# Designing a minibinder against Perkinsus ER membrane complex subunit 8

The target was ER membrane complex subunit 8 from Perkinsus, possibly a single domain of it.

Target sequence: MAPTRQTFTLEAYAKPQLHAVKHQQDDVIGVLLGTSEDTVTEAVPLFHCGIVGTPVMKLGLSLVDAYCQKKELKVVALYTSAAKPTPVVRQMATALGKYSAVIIYCMQVRSKKVTMVGYSPDGLRKDSPDCSVAAPEGADEKVVEMISAASYADLYDLDDHLHDPSRDIFDNNLAGAE

Starting binder: RRPRRSLRARPLDDTEVEFILVTENPEGRRYRWRFRGRASPEAIAAYRRAGGRDDDVPASVLLPVDILVTLEPLDD

Predicted starting complex, target first:
Amino acid sequence: MAPTRQTFTLEAYAKPQLHAVKHQQDDVIGVLLGTSEDTVTEAVPLFHCGIVGTPVMKLGLSLVDAYCQKKELKVVALYTSAAKPTPVVRQMATALGKYSAVIIYCMQVRSKKVTMVGYSPDGLRKDSPDCSVAAPEGADEKVVEMISAASYADLYDLDDHLHDPSRDIFDNNLAGAE
Amino acid sequence: RRPRRSLRARPLDDTEVEFILVTENPEGRRYRWRFRGRASPEAIAAYRRAGGRDDDVPASVLLPVDILVTLEPLDD
Repeated sequence: MAPTRQTFTLEAYAKPQLHAVKHQQDDVIGVLLGTSEDTVTEAVPLFHCGIVGTPVMKLGLSLVDAYCQKKELKVVALYTSAAKPTPVVRQMATALGKYSAVIIYCMQVRSKKVTMVGYSPDGLRKDSPDCSVAAPEGADEKVVEMISAASYADLYDLDDHLHDPSRDIFDNNLAGAE
Repeated sequence: RRPRRSLRARPLDDTEVEFILVTENPEGRRYRWRFRGRASPEAIAAYRRAGGRDDDVPASVLLPVDILVTLEPLDD
């Protein structure tokens, strides 16, 4: 069974939310990386355009896989700003099946608060409260500070990189996440 | 000021497809990305029927691929 609670670093917790804020008109998609199934240490934004297309989706996953091999990381989850898993996100999770326990995290608004809700690759919601995100102390306040400072302006994804190769998507640290 | 991109797929044989992705940023700079993947027989047939004119291949022909990627700036 996939871990029921994943511990996030501040950067891995903040990046998906900043990615979503940067692209409020579209669903965003990215991957979450770690050294184990229980720990999320990096987030890699991938897409913010509505239609990804299968070849570009596969390109993104292949680039992530190469990065993971180089850094001795693995993909532990996907994230999206869609409220529920979309067909493309489910396809990405299935393609990542060689990384066991891949979870799809959807950013849902509940009581005017954004939460990460976990789903299995087949689109079924994982049982709550057994699927939760453990963030560092004060992380939510830090994310608010980063949004207020427009820290998402320098957060690029693969869509950005394909239109401007100078926009890096790996090893891209957020200001203030340290 | 509209970023654009186009994708063309060219089967190389019965198992491999070359993709050429051309992007244009809002400043008018263009880049050509070339990458390859292995494709199912169904995907190869779909790409051949499309003749490279339709950038969108149905998701039902999912590609289990090794992708080699190169980037070329386009001169203009």

Every structure here was predicted, and every effect on binding was computed from those models rather than measured.

## The binder's sheet and target L162 and H163

Let's begin with Y31→R + L63→P + I67→Y. In the binder, Y31 on the third strand lay against target H163, D164 and P165, helical L63 hydrogen-bonded through its backbone to target K58, and loop residue I67 touched target K58, L59 and S62. The design scored far below the starting binder, our baseline. R31 kept target H163 and P165, but P63 lost its bond and Y67 only grazed target S62. Losing the hold on target K58 may have mattered, though no single mutation could be blamed.

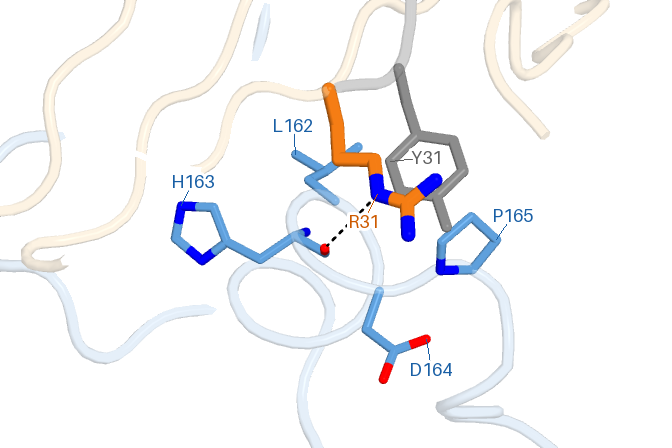
Binder Y31→R beside target L162, H163, D164 and P165, with the old side chain gray, the new one orange and target residues blue. These views use one predicted model apiece and draw its polar contacts as dashes; only those that persist from model to model count as bonds in the text.

Next came L21→V + T23→S + F35→M. Binder L21 and T23 rested on target L162, T23 also hydrogen-bonding to its backbone, while F35 covered target P55 and L59. The modelled interaction got much weaker. The binder could no longer be placed reliably, perhaps because too much hydrophobic packing went at once.

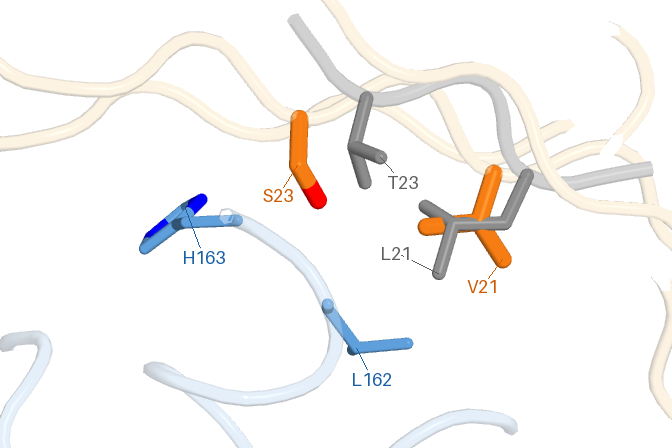
Binder T23→S and L21→V with target L162 and H163.

What about W33→T alone? The binder's tryptophan touched target H161, L162 and P165 and hydrogen-bonded to the L162 backbone. This was a far poorer predicted binder. No dependable pose emerged, and threonine was presumably too short to replace a ring that supplied both broad packing and a hydrogen bond.

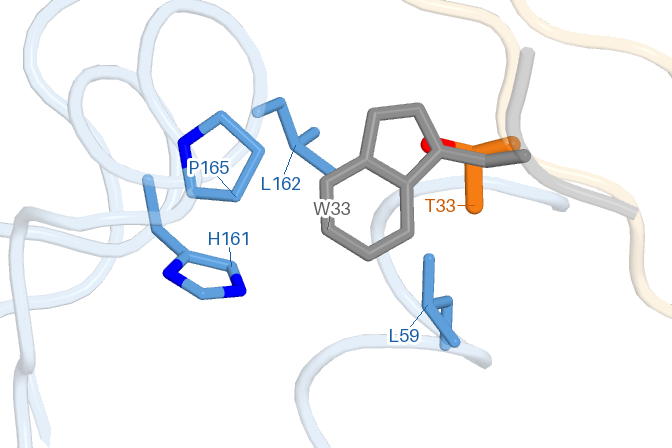
Binder W33→T with target L59, H161, L162 and P165.

R5→M replaced a first-strand arginine that formed a salt bridge with target D159 and leaned on target H163. The design scored level with the baseline and was not kept. Methionine settled against target V52 and L162, and the backbone of binder R4 bonded to target H163. These gains may have offset the lost charge pair.

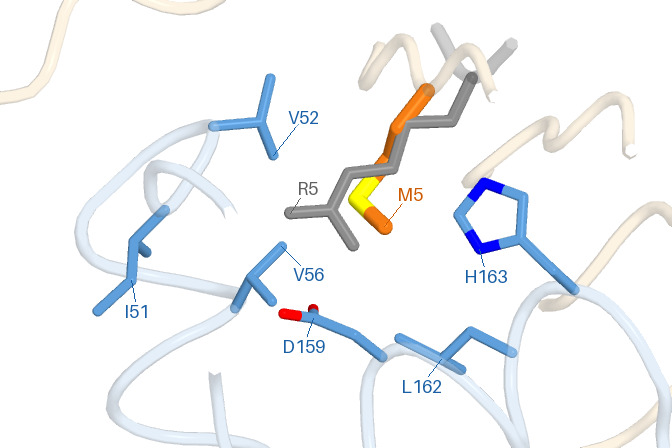
Binder R5→M with target V52, D159, L162 and H163.

## The flanks at target T54 and P165

In L21→Y + L62→R + L71→K, three binder leucines changed. L21 had touched target L162, L62 had touched target T54, and L71 had no consistent partner. The modelled interface deteriorated sharply. Tyrosine may have crowded target L162, but without a trustworthy pose the cause stayed open.

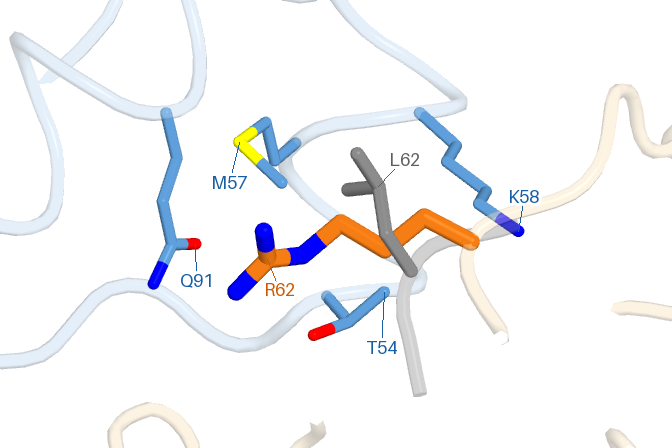
Binder L62→R with target T54, M57, K58 and Q91.

L62→Q changed only the helical leucine resting on target T54. Predicted binding held about steady, and the baseline stayed. Glutamine just brushed T54, and binder L63 lost its bond to target K58, while binder A59 and target G53 formed a hydrogen bond between their backbones. Apparently this spot did not require a hydrophobic side chain.

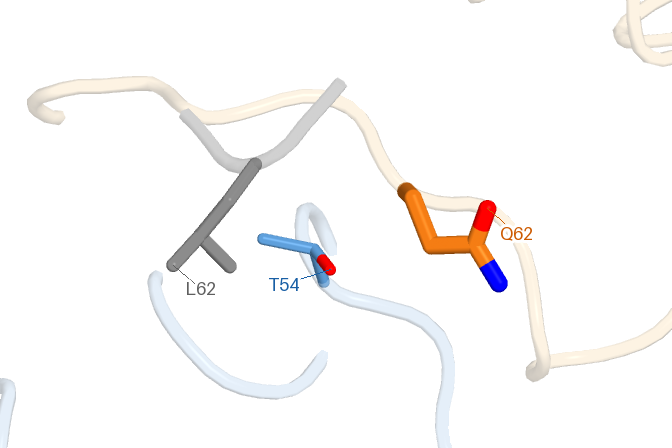
Binder L62→Q near target T54, with the old binder overlaid on the new pose.

Then came R5→M + F19→M + Y31→I. Binder R5 had paired with target D159, F19 had sat on target P55, and Y31 had spanned target H163 to P165. The result scored far below the baseline. M5 made only glancing contacts, M19 made no steady ones, I31 missed target D164, and binder L63 again lost its bond. Since R5→M alone had been neutral, the likelier cause was removing one or both aromatic rings, which generally stack well on prolines.

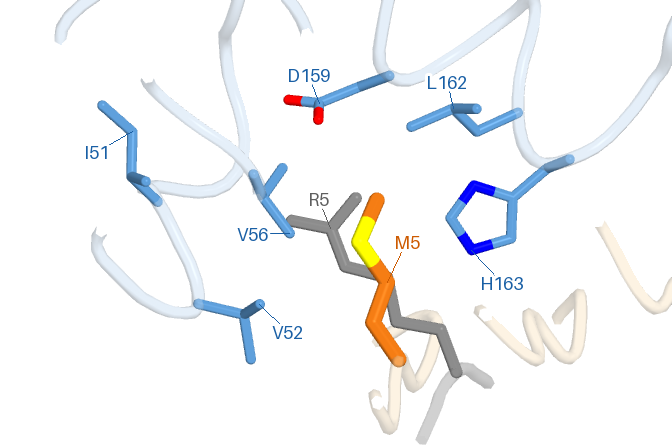
Binder R5→M among target I51, V52, V56, D159, L162 and H163.

Consider E24→L + L62→G + L71→F. Binder E24 had grazed target H163, L62 had met target T54, and L71 had no stable contact. This made a poorer predicted binder. New contacts did appear: the L24 backbone bonded to target H163, F71 reached target P165, and binder P3 met target C49. But G62 lost target T54, and glycine may have loosened the helix, although its effect was not isolated.

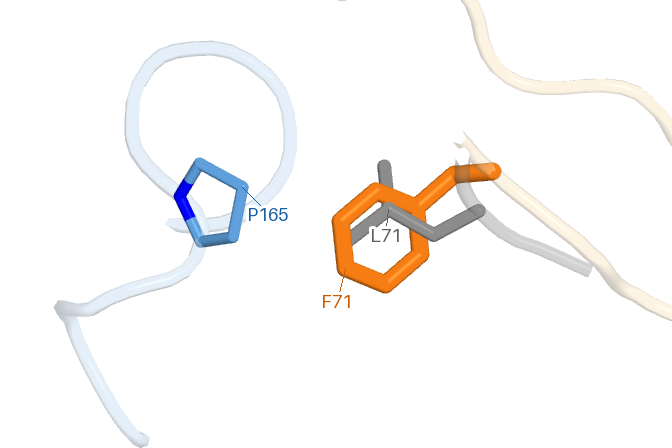
Binder L71→F with target P165.

L71→V shortened that same unengaged loop leucine on its own. The modelled interaction became far weaker. Valine skimmed target P165 and the pose shifted, separating binder F35 from target P55, binder L63 from target K58, and binder I67 from target L59. Leucine may have helped position the binder indirectly, but its own contacts did not explain the drop.

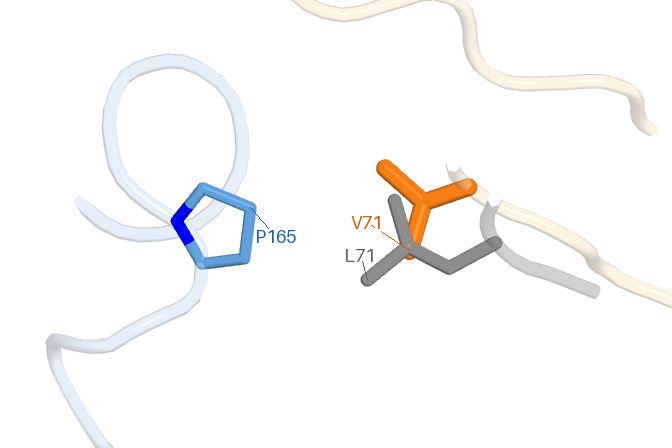
Binder L71→V with target P165.

## The target helix around K58 and S62, and the edge at H163

V69→P altered another binder loop residue with no lasting target contact. The design scored above the baseline and replaced it, so P69 was carried forward. Proline nestled against target S62 and A66, while binder I67 traded its packing on S62 for a backbone hydrogen bond to it. The ring probably stiffened the loop in a shape that fitted over these small helical side chains.

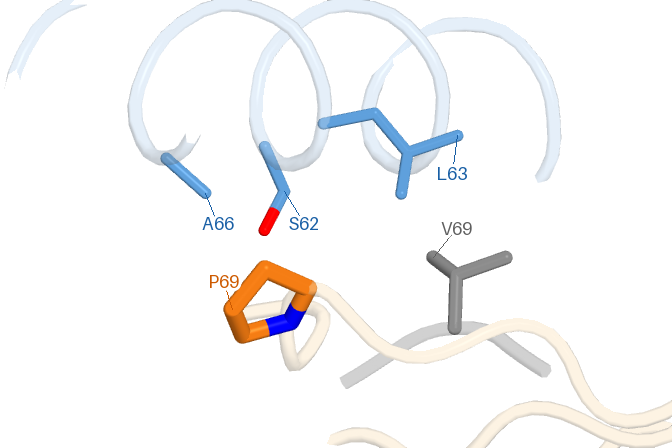
Binder V69→P with target S62, L63 and A66, the old binder overlaid on the new pose.

Over on the first strand, R4→F replaced an arginine that scarcely reached target H163. The modelled interaction was essentially unchanged, and the mutation was left behind. The F4 backbone bonded to target H163 as binder R5 lost its own bond there, and binder I67 gained target P55 as binder D54 lost it. These exchanges seemed to cancel.

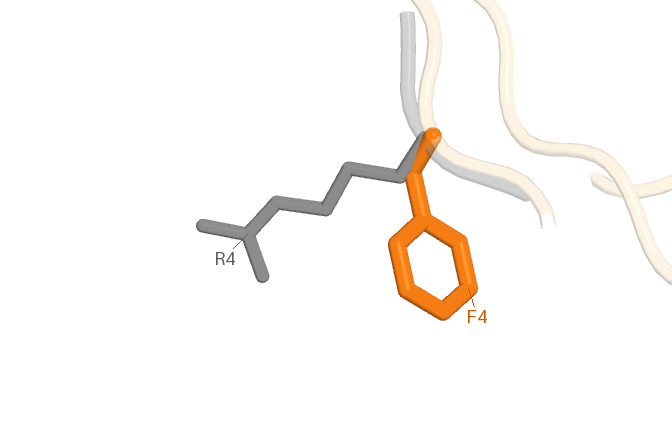
Binder R4→F, with no target residue near enough to draw.

With L7→I + L63→A + D66→P, binder L7 had touched target P55, L63 had made its backbone bond to target K58, and D66 had no regular partner. The modelled interface deteriorated. Yet I7 and A63 preserved those contacts and P66 stayed unengaged. Only the contact of binder D54 with target P55 disappeared, as it had in the previous design, so the contacts offered little explanation.

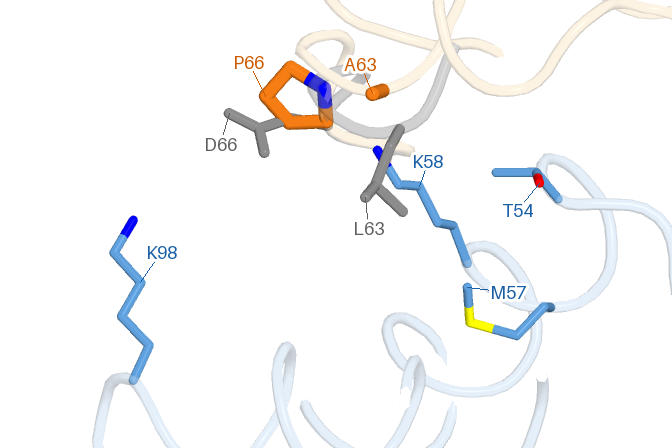
Binder L63→A and D66→P with target T54, M57, K58 and K98.

L68→P changed a binder loop leucine in light contact with target L59 and S62. It gave a much poorer predicted binder. P68 made no steady contact, and binder L63 and V65 both lost their backbone bonds to target K58. Just one position from P69, proline's restricted backbone probably bent the loop out of register.

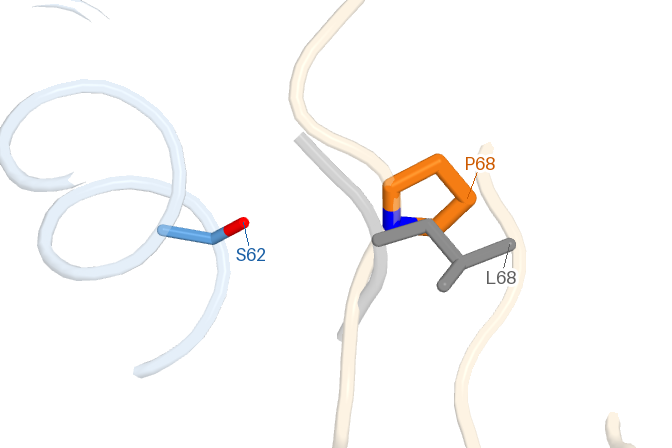
Binder L68→P with target S62.

Next door, I67→R replaced the residue that lay on target K58 and L59 and bonded to target S62. This design fell far below the baseline. Arginine found no stable partner, and binder P69 slid from target S62 and A66 onto target L59. A positive charge likely suited neither the lysine nor the leucine. Tyrosine had lost the same contacts in the first design, suggesting that shape mattered too.

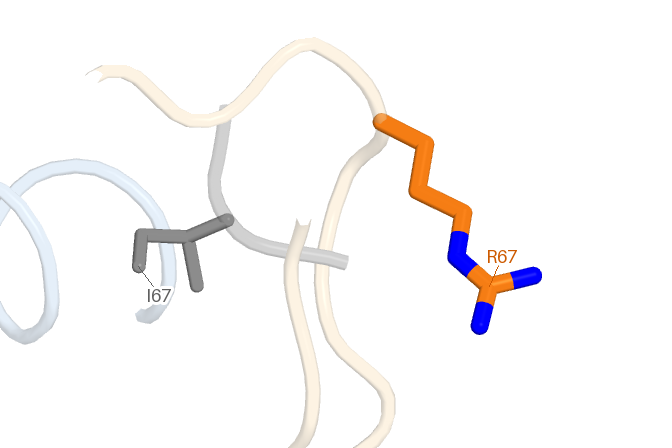
Binder I67→R, with the old binder overlaid on the new pose and no target residue near enough to draw.

In L63→E + V65→I + D75→P, binder L63 and V65 had both bonded to target K58 through their backbones, while D75 had no persistent contact. The modelled interface improved, and all three mutations joined the baseline. Both bonds survived, I65 added packing against target K58, and P75 remained unengaged. The larger isoleucine may have covered the lysine's hydrocarbon stem, and glutamate may have complemented its charge, although no salt bridge to it appeared. None of the three was tested alone.

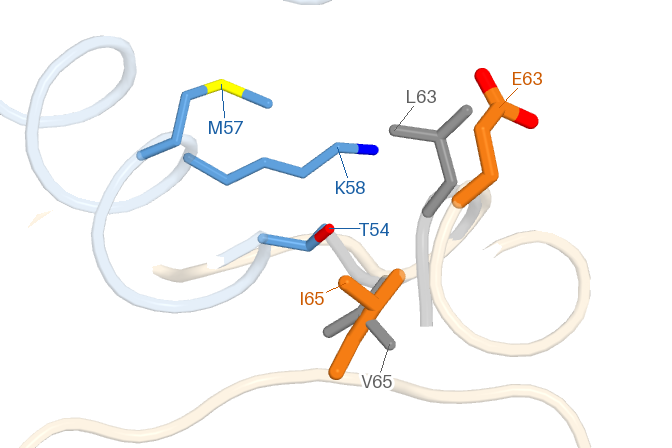
Binder L63→E and V65→I with target T54, M57 and K58.

## The whole interface

The best design carried L63→E + V65→I + V69→P + D75→P. It scored far above the start, with a confidently predicted interface.

Final binder: RRPRRSLRARPLDDTEVEFILVTENPEGRRYRWRFRGRASPEAIAAYRRAGGRDDDVPASVLEPIDILPTLEPLPD

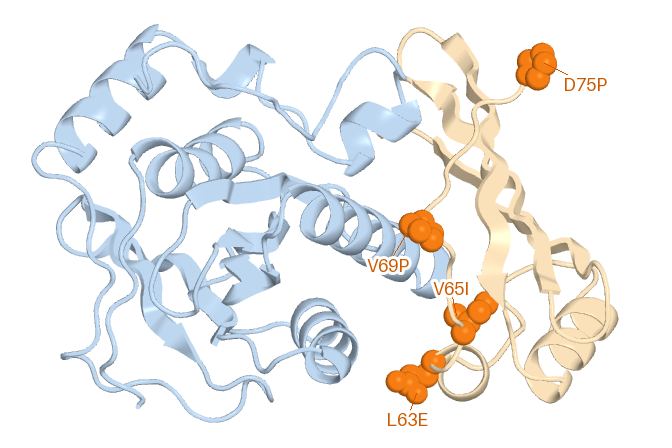
The final complex, with the target pale blue, the binder pale orange and side chains that differ from the start as orange spheres.

So what did this target want? Around target L162, H163 and P165, the predictions favored a sheet bearing aromatic and hydrophobic side chains. The clearest case was binder W33. Support for binder L21, hydrogen-bonding T23 and aromatic Y31 came only from combined mutations, as did that for the rings of F19 and F35 over target P55.

Along the target helix, they favored backbone hydrogen bonds from binder positions 63 and 65 to target K58, best with glutamate and isoleucine there, plus an aliphatic I67 and a compact P69 against target S62 and A66. Binder position 71 was best left as leucine, which finally lay on target L59 and L162. Binder positions 4, 5 and 62 each tolerated a substitution.

The predictions argued against shrinking binder W33 or L71, stripping several aromatic rings from the sheet, placing arginine at 67, or putting proline at 68.